# Antibody Fv against a structural protein from Desulfonatronum sp. SC1: interface notes

The target is a structural protein from Desulfonatronum sp. SC1, and the sequence used may be one domain of it. Its site mixes several kinds of chemistry. Helices present an oily, aromatic surface that includes Phe16, Leu20, Met23, Tyr45 and Val87, with the acidic Glu90 at its edge. Nearby loops add small polar residues, Ser14 and Thr15, and a stretch containing Asn94 and Tyr95. A binder has to bury the oily part without stranding charge, and still satisfy the polar rim.

Every structure and every binding effect described here was computed, not measured at the bench.

Target sequence: MHQNNTDGIFEQFSTFEYGLRAMIKQVKTDIDKGHNSIAKLISKYAPSKENTTENYIKYVAAQTGIDRNAGLVSTKTALRNLIKAMVRFENGQNYPVSDKQFEEAYKLL

The binder is an antibody Fv with a heavy and a light chain. Residues are numbered sequentially along each chain, not by an antibody scheme. In the starting model, the heavy chain covered most of the helical surface and the light chain sat mainly over the loops.

Starting design: VH: EVQLQQSGPELVKPGASVKMSCKASGYTSRFDFMHWNKQSHGKSLEWIGYIFGMDEAAGYNHKFKGKATLTVDKSSSTAYMDVRTLTSEDSAVYYCGRRLLFVVEYWGQGTTLTVSS VL: DVLMTQTPLSLPVSLGDQASISCRSSQTLVDIDGDYFLEWYLQKPGQSPKLLIYKASSRASGVPDRFSGSGSGTDFTLKISRVEAEDLGVYYCFQAFYLPLTFGGGTKLEIK

A model of the two together, with the target as the first chain:
């Protein structure tokens, strides 16, 4: 066992980059497996217990300009737009993901 | 809005183990990291580790590896921490906190653990 | 591990005073975008910590504008322009960049 900040290993990888990479990978995989609309995708991640899932779907559709039932493909641009909208919903407008942060995490796929 | 409800106070003997819980209510995300922190009486906070709800992968502060074990039950939106081989140095308030991409928005109320010798 | 050093340990004030709290990290906390992953928390007596500042200078939702964060490199400052009774408690800086994540030792803001 060793620490993230020691001895020539993947050392300086921030937990932010790890988390963002994991999110991108999961979303891409789920789109490729058939959760290929905003409605299907968000419903997988946030099963409705109240109206929050519906608000999430509506938010992401509005932010991306994609109809909630339109077919998605997992291109880099589509993933960037989806992920940025999803993070903005999850964290609020004060915690954005920059294009550079997305690019660096995407390279690690 | 998300709320985190932690299990009640524990009074245990040295050498025992304890399992405490942190239940999320309201909206939760599979992309959340649940972080755990320890605060000994009158001292600062120490980060114990995280667990990522989607793949249940945990990362630990080296000081707590082997001492604490983090798990999650996705179906109940509940995270757990097991602390083993308890000593008086484990007496503290333990906090869970929700972080998406490592920005903490929500903290539980804390679980007080007292290890009485 | 990244050491986070706060000064002062105790900061007595009168209500309405300006307060200034320092935090120094043993390593720089900047990401590729130039953002510093330095956070400030307030813990009031009997309560869990609450986020005040993230990325060194951005106020969390609902935090009054009398709180401001600044700094770069390894030196960070939290300022409170006019201390109110609700601001009393212990302030912690926290780095969210390198594992393990680490807190400062705390600064108690209290009435003279």
């Amino acid at each position: 066992m060793h620490q993230n900040n020691t001895d020539g290993i993947f050392e300086q990888f921030s937990t932010f980059e790890y988390g963002l990479r994991a999110m991108i990978k999961q979303v891409k995989t789920d789109i490729d497996k058939g959760h290929n609309s905003i409605a299907k995708l968000i419903s997988k991640y946030a099963p409705s217990k109240e109206n929050t899932t519906e608000n999430y779907i509506k938010y992401v559709a509005a932010q991306t300009g994609i109809d909630r039932n339109a077919g998605l493909v997992s291109t880099k641009t589509a993933l960037r737009n989806l992920i940025k909208a999803m993070v903005r919903f999850e964290n609020g407008q004060n915690y954005p993901v920059s294009d550079k942060q997305f690019e660096e995490a995407y390279k690690l796929l | 809005e998300v709320q985190l409800q932690q299990s009640g106070p524990e009074l245990v003997k040295p050498g025992a183990s304890v399992k405490m819980s942190c239940k999320a209510s309201g909206y939760t995300s599979r992309f959340d990291f649940m972080h755990w922190n320890k605060q000994s009486h009158g001292k600062s906070l120490e980060w114990i580790g995280y667990i990522f709800g989607m793949d249940e992968a945990a990362g630990y502060n080296h000081k707590f590896k082997g001492k604490a074990t983090l798990t999650v039950d996705k179906s109940s939106s509940t995270a757990y921490m097991d602390v083993r081989t308890l000593t008086s140095e484990d007496s503290a308030v333990y906090y869970c906190g929700r972080r998406l991409l490592f920005v903490v928005e929500y903290w539980g109320q804390g679980t007080t653990l007292t290890v009485s010798s | 591990d990244v050491l986070m050093t706060q000064t002062p340990l105790s900061l007595p004030v009168s209500l309405g005073d300006q307060a200034s709290i320092s935090c120094r990290s043993s390593q720089t906390l900047v990401d590729i975008d130039g953002d510093y992953f330095l956070e400030w928390y307030l813990q009031k007596p009997g309560q869990s910590p609450k986020l005040l500042i993230y990325k060194a200078s951005s106020r969390a939702s609902g935090v009054p504008d009398r709180f401001s964060g600044s700094g770069s490199g390894t030196d960070f400052t939290l300022k409170i322009s006019r201390v109110e009774a609700e601001d009393l408690g212990v302030y912690y800086c926290f780095q969210a960049f390198y594992l393990p994540l680490t807190f400062g030792g705390g600064t108690k803001l209290e009435i003279k």

Below, "the reference" means the best design so far, beginning with this one.

## 1. Heavy Arg30 and light Ala96

This variant carried heavy arginine 30 to leucine and light alanine 96 to histidine. Arg30, in the first heavy loop, lay against target Tyr45. Ala96, in the third light loop, only grazed target Thr15.

Were the reference to take on both mutations, the predicted result would be a large improvement in binding. The variant became the new reference.

Heavy Leu30 stayed against Tyr45 and added a backbone-to-backbone hydrogen bond. Light His96 made a backbone hydrogen bond to Thr15, and its side chain contacted and hydrogen-bonded Tyr95. The pose also shifted. An oily side chain probably suited Tyr45 and a polar ring Tyr95, but the two effects were not separated.

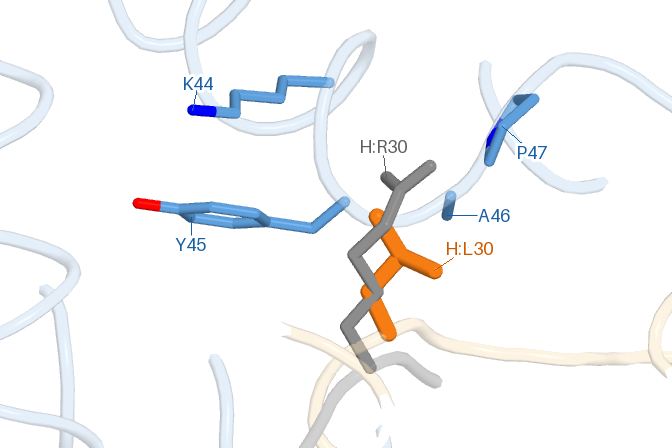
Heavy arginine 30 to leucine, with the old side chain in gray, the new one in orange, and target residues Lys44, Tyr45, Ala46 and Pro47 in blue. In every panel, a dashed line is a polar contact in that particular model; the text counts only contacts that most of the models share.

## 2. Heavy Leu101 and Val103

Two mutations in the third heavy loop came together: leucine 101 to phenylalanine and valine 103 to glutamine. Leu101 was buried among target Phe16, Gly19, Leu20 and Val87, while Val103 touched Phe16 and Tyr95.

The predicted binding call was strongly weakened relative to the reference, which stayed in place.

Phe101 kept its neighbors and also reached Met23. Gln103 kept Tyr95 but lost Phe16, and light Ile32 lost Glu104. A polar side chain beside Phe16 may have been unfavorable, though the bulkier Phe101 could equally have been at fault.

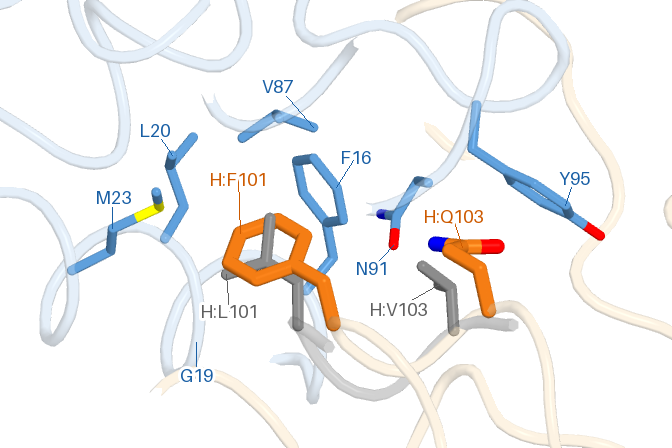
Heavy leucine 101 to phenylalanine and valine 103 to glutamine, near target residues Phe16, Leu20, Met23, Val87 and Tyr95.

## 3. Heavy Phe31 and Leu100

Here heavy phenylalanine 31 went to leucine and heavy leucine 100 to threonine. Phe31 filled a hollow lined by target Met23, Gln26, Val27, Tyr45 and Met86. Leu100 lay over Glu90 and Asn91.

If tested, this variant should come out behind the reference, according to the prediction. The reference was kept.

Leu31 touched only Met23. Thr100 gained a hydrogen bond with Asn91 but no longer contacted Glu90. The smaller side chain at 31 probably left part of the hollow unfilled, although the pair did not show how much each mutation contributed.

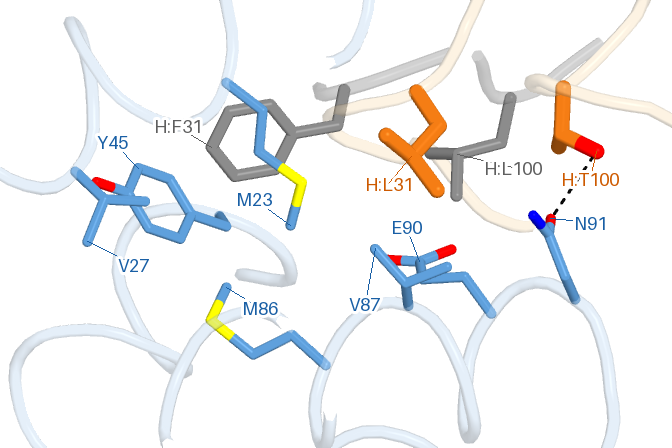
Heavy phenylalanine 31 to leucine and leucine 100 to threonine, near target residues Met23, Val27, Tyr45, Met86, Glu90 and Asn91.

## 4. Heavy Leu100 and light Tyr54

The mutations were heavy leucine 100 to aspartate and light tyrosine 54 to arginine. Leu100 contacted target Glu90 and Asn91. Tyr54, a light framework residue, hydrogen-bonded Asn94 and rested on Asn94 and Tyr95.

Against the reference, this variant lost heavily on predicted affinity, and the reference stood.

The model gave no reliable placement for the variant, so no new contacts can be described. An aspartate near Glu90 would be expected to suffer like-charge repulsion, but the loss of Tyr54 may have mattered as well.

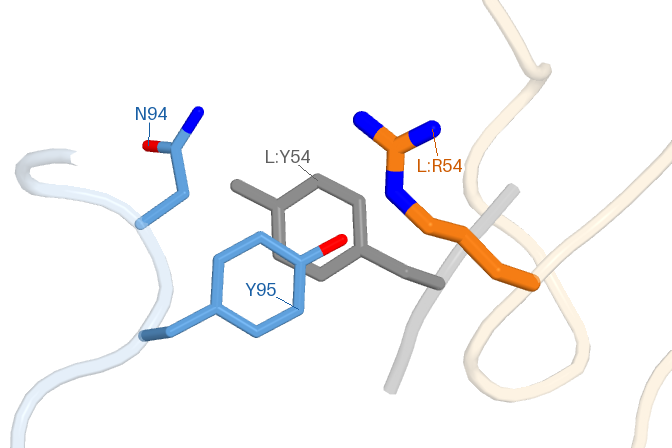
Light tyrosine 54 to arginine, near target residues Asn94 and Tyr95.

## 5. Heavy Thr28 and light Phe97

This variant combined heavy threonine 28 to methionine with light phenylalanine 97 to glutamate. Thr28 made only fleeting contact with target Tyr45 and Ala46. Phe97 touched Ser14 and made backbone hydrogen bonds with Thr15.

Were the reference to take on this pair, the predicted result would be essentially no change in binding. The reference was not replaced.

Met28 remained marginal, near Tyr45. Glu97 still touched Ser14 and kept a backbone-to-backbone hydrogen bond with Thr15. The level result fits how little the contacts changed, though small opposing effects could have cancelled.

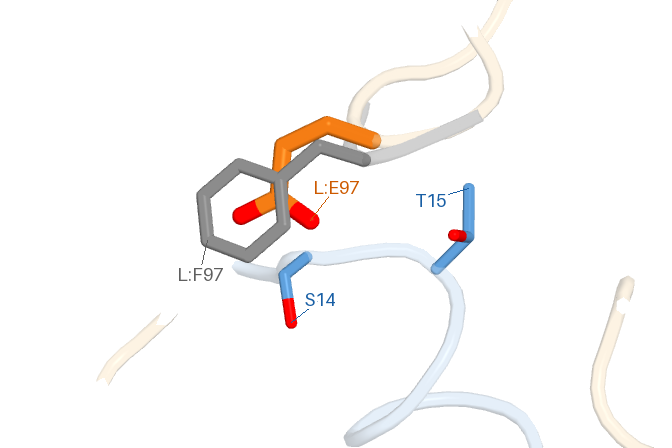
Light phenylalanine 97 to glutamate, near target residues Ser14 and Thr15.

## 6. Light His96

A single mutation took light histidine 96 to phenylalanine. His96 made a backbone hydrogen bond to target Thr15, while its side chain contacted and hydrogen-bonded Tyr95.

The predicted binding call was weakened relative to the reference, so histidine remained.

Phe96 kept the backbone bond and the contact with Tyr95, but not the side-chain hydrogen bond. Light Lys55 gained a backbone hydrogen bond to Tyr95, and heavy Tyr27 lost Phe89. Phenylalanine's side chain cannot hydrogen-bond as histidine's can, which probably explains part of the drop.

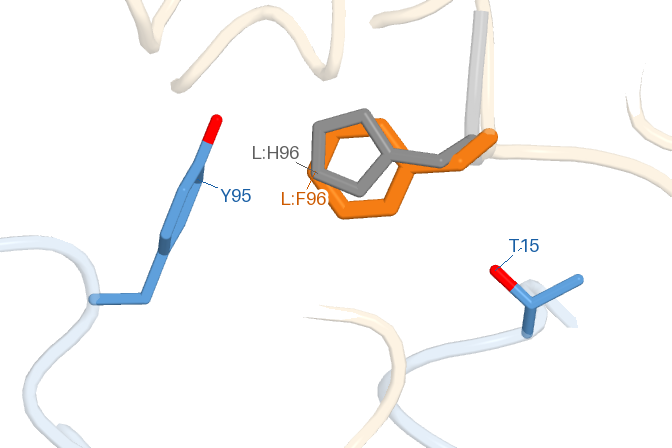
Light histidine 96 to phenylalanine, near target residues Thr15 and Tyr95.

## 7. Heavy Phe33

Heavy phenylalanine 33 was changed to tyrosine. Phe33, in the first heavy loop, rested on target Gly19.

If tested, this variant should come out ahead of the reference, according to the prediction. It became the new reference.

Tyr33 made only light contact with Gly19 and Ala22, and no new hydrogen bond to the target appeared. The contacts do not explain the gain.

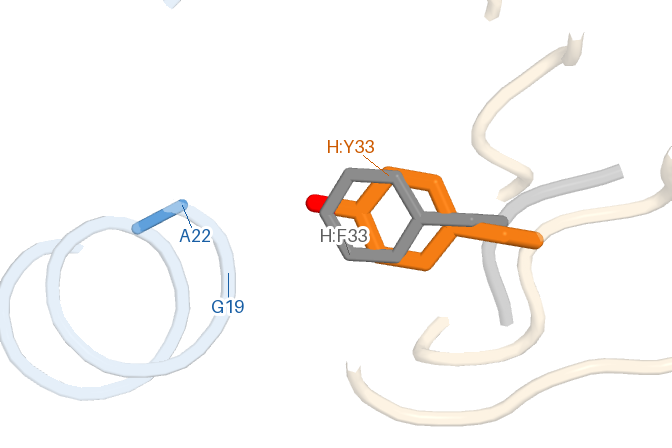
Heavy phenylalanine 33 to tyrosine, near target residues Gly19 and Ala22.

## 8. Heavy Phe31 and Leu101

Heavy phenylalanine 31 to leucine was joined by heavy leucine 101 to phenylalanine. Phe31 touched target Met23, Gln26, Val27, Tyr45 and Met86. Leu101 sat among Phe16, Gly19, Leu20 and Val87.

Against the reference, this variant lost heavily on predicted affinity. The reference was unchanged.

Leu31 held only Tyr45, while Phe101 kept its neighbors and added Met23. Heavy Val103 lost Phe16, and light Ile32 lost Gln101. The larger side chain at 101 evidently did not make up for the smaller one at 31, but the pair left their separate effects open.

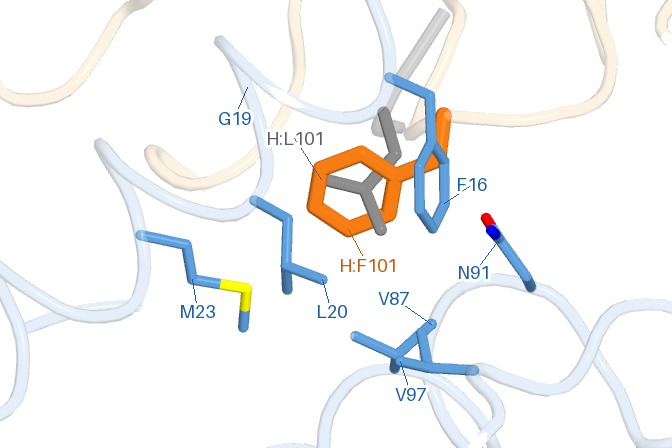
Heavy leucine 101 to phenylalanine, near target residues Phe16, Gly19, Leu20, Met23 and Val87.

## 9. Heavy Phe31 and Phe102

This variant paired heavy phenylalanine 31 to leucine with heavy phenylalanine 102 to tyrosine. Phe31 occupied the hollow around target Met23 and Met86. Phe102 touched Thr15 and Tyr18.

Were the reference to take on both mutations, the predicted result would be a large loss of binding. The reference was retained.

The pose shifted. Leu31 kept only Met23, while Tyr102 moved to Phe16 and Tyr95 and hydrogen-bonded Gln101. Contacts from heavy Tyr27 to Phe89 and from heavy Val103 to Phe16 disappeared. New polar contacts probably did not repay the lost oily ones.

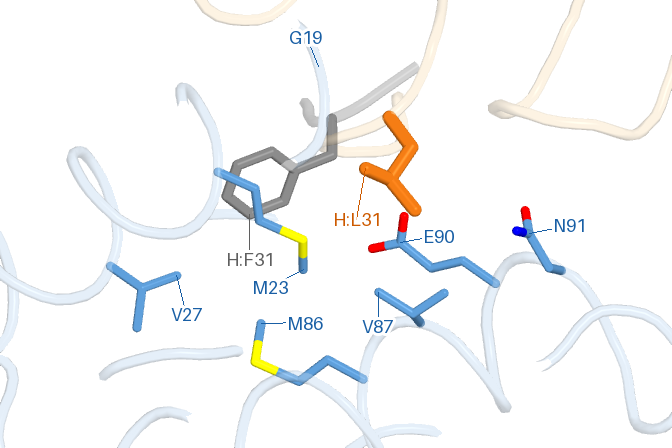
Heavy phenylalanine 31 to leucine, near target residues Gly19, Met23, Val27, Met86 and Glu90.

## 10. Heavy Phe31 alone

Heavy phenylalanine 31 to leucine was made with nothing else changed. The old side chain again touched target Met23, Gln26, Val27, Tyr45 and Met86.

The predicted binding call was strongly weakened relative to the reference, which kept its phenylalanine.

No dependable placement was obtained, so the new contacts are unknown. Leucine is smaller and lacks an aromatic ring, so it probably filled this hollow poorly. Here the predicted loss belongs to this mutation alone.

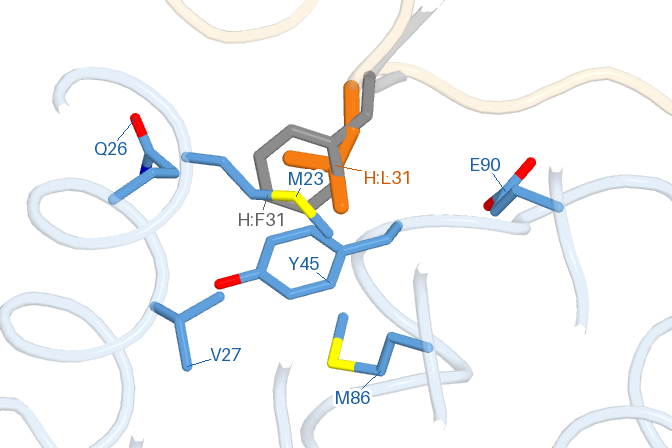
Heavy phenylalanine 31 to leucine, near target residues Met23, Gln26, Val27, Tyr45 and Met86.

## 11. Heavy Leu100 and light Tyr54

Heavy leucine 100 to phenylalanine came with light tyrosine 54 to asparagine. Leu100 touched target Val87, Glu90 and Asn91. Tyr54 hydrogen-bonded Asn94 and rested on Asn94 and Tyr95.

If tested, this variant should come out far behind the reference, according to the prediction. The reference held.

Phe100 touched only Glu90, and Asn54 only Tyr95. The pose shifted, giving heavy Phe102 contacts with Phe16 and Tyr95 but costing heavy Phe31 its contacts with Val27 and Met86. Asparagine's smaller side chain may have covered the loop less well, but Phe100 was changed at the same time.

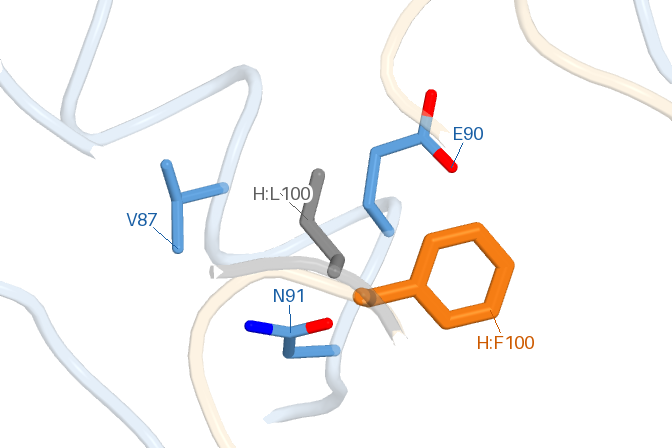
Heavy leucine 100 to phenylalanine, near target residues Val87, Glu90 and Asn91.

## 12. Light Leu99

Light leucine 99 was changed to lysine. Leu99, in the third light loop, lay against target Thr15.

Against the reference, this variant lost heavily on predicted affinity, and leucine was kept.

The model did not settle on a trustworthy pose. The likeliest reason is that a charged side chain was a poor replacement for an oily one at this contact.

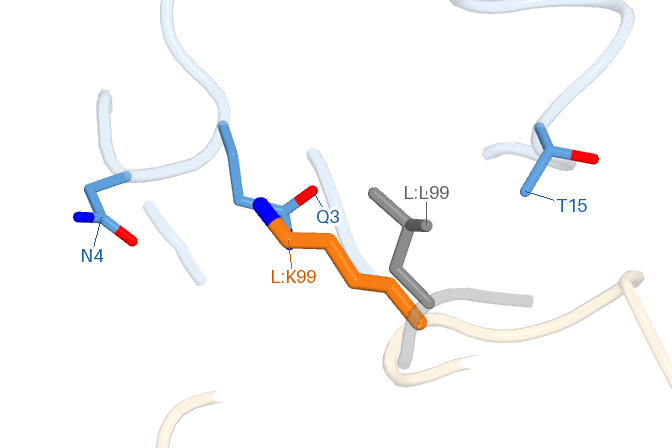
Light leucine 99 to lysine, laid onto the earlier design's pose, near target residues Gln3, Asn4 and Thr15.

## 13. Heavy Ala57 and light Tyr98

The mutations were heavy alanine 57 to lysine and light tyrosine 98 to lysine. Ala57, in the second heavy loop, had no steady contact with the target. Tyr98 brushed target Phe13 and Thr15.

Were the reference to take on both mutations, the predicted result would be an improvement in binding. The variant became the new reference.

Heavy Lys57 still had no steady contact. The side chain of light Lys98 hydrogen-bonded the backbone of Phe13, while light Phe97 lost one backbone hydrogen bond to Thr15. The new bond from Lys98 may have helped, but the pair did not isolate it.

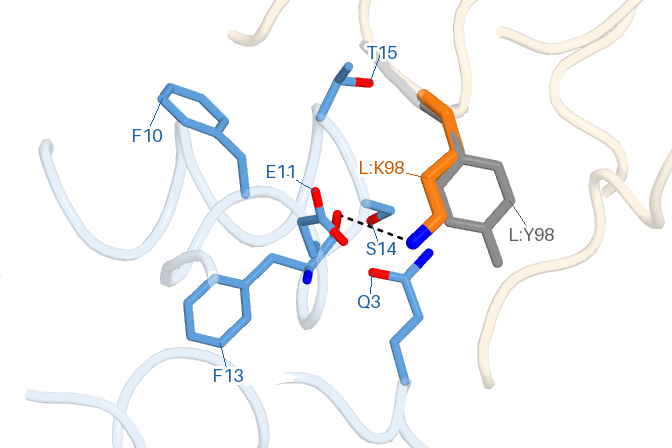
Light tyrosine 98 to lysine, near target residues Phe10, Glu11, Phe13, Ser14 and Thr15.

## 14. Heavy Tyr33

Heavy tyrosine 33 was changed to phenylalanine. Tyr33 lightly touched target Tyr18, Gly19 and Ala22.

The predicted binding call was strongly weakened relative to the reference, and tyrosine stayed.

Phe33 made firmer contact with Tyr18 and Gly19, and heavy Tyr50 and Phe52 gained neighbors. Elsewhere, heavy Tyr27 lost Phe89, Phe31 lost Val27 and Met54 lost Tyr45. Those losses may have contributed, but the contacts do not show why one hydroxyl group should matter so much.

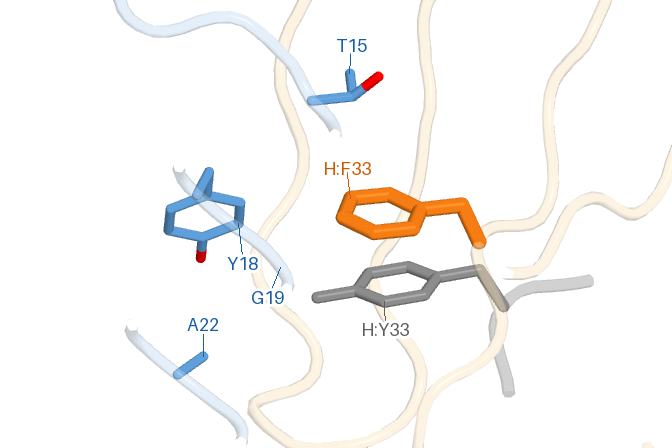
Heavy tyrosine 33 to phenylalanine, near target residues Thr15, Tyr18, Gly19 and Ala22.

## 15. Light Phe37 and Phe97

Light phenylalanine 37 to tyrosine was combined with light phenylalanine 97 to histidine. Phe37 touched target Phe16 and Tyr95. Phe97 touched Ser14 and shared a backbone-to-backbone hydrogen bond with Thr15.

If tested, this variant should come out about level with the reference, according to the prediction. It was not carried forward.

Tyr37 kept both neighbors and hydrogen-bonded Gln101. His97 lost Ser14 but gained a backbone hydrogen bond to Thr15. These gains and losses may have roughly balanced.

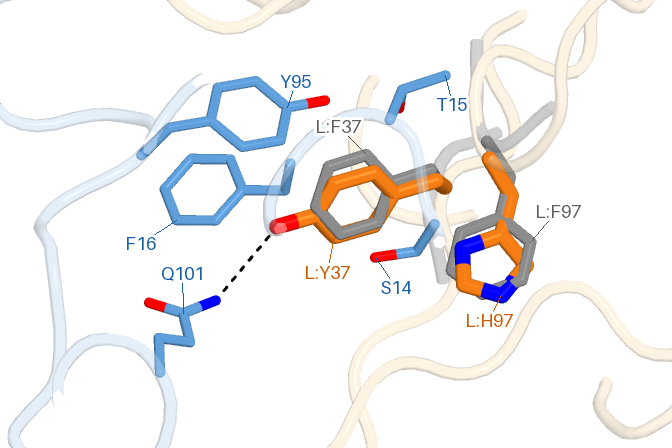
Light phenylalanine 37 to tyrosine and phenylalanine 97 to histidine, near target residues Ser14, Thr15, Phe16, Tyr95 and Gln101.

## The best design

The overall best was the variant with heavy Lys57 and light Lys98, which also carried heavy Leu30 and Tyr33 and light His96. Its predicted binding was far better than that of the starting design, and its modelled interface was confident.

Final design: VH: EVQLQQSGPELVKPGASVKMSCKASGYTSLFDYMHWNKQSHGKSLEWIGYIFGMDEKAGYNHKFKGKATLTVDKSSSTAYMDVRTLTSEDSAVYYCGRRLLFVVEYWGQGTTLTVSS VL: DVLMTQTPLSLPVSLGDQASISCRSSQTLVDIDGDYFLEWYLQKPGQSPKLLIYKASSRASGVPDRFSGSGSGTDFTLKISRVEAEDLGVYYCFQHFKLPLTFGGGTKLEIK

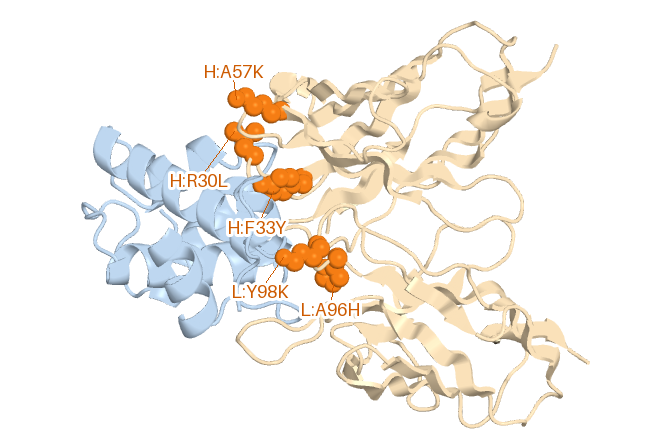
The whole final complex, with the target in pale blue, the binder in pale orange, and the side chains that differ from the start as orange spheres.

## What this target wants from a binder

The predictions favored a large aromatic side chain at heavy 31, to fill the hollow formed by target Met23, Gln26, Val27, Tyr45 and Met86. Leucine there was predicted to be worse alone and in every pair. Heavy 33 favored tyrosine over phenylalanine in both directions, for reasons the contacts leave unclear.

In the third heavy loop, leucines at 100 and 101 served best against the helical surface. Threonine, aspartate and phenylalanine at 100, and phenylalanine at 101, appeared only in losing pairs, so their individual costs are uncertain. An acid at 100 looks especially risky beside target Glu90.

On the light chain, position 96 favored histidine, which can both contact and hydrogen-bond target Tyr95; phenylalanine was predicted to be weaker. Position 99 favored oily leucine over charged lysine. Tyrosine 54 is worth keeping for its contacts with target Asn94 and Tyr95, though its replacements were tested only alongside changes at heavy 100.

Heavy Leu30, heavy Lys57 and light Lys98 belonged to improving pairs, so their separate value is unproven. Light 97 looked tolerant, since glutamate and histidine both appeared in level pairs, perhaps because its backbone supplies much of the contact. Overall, the predictions favor filling the oily hollow, matching the polar rim with hydrogen bonds, and avoiding smaller side chains at heavy 31 or a charge at light 99.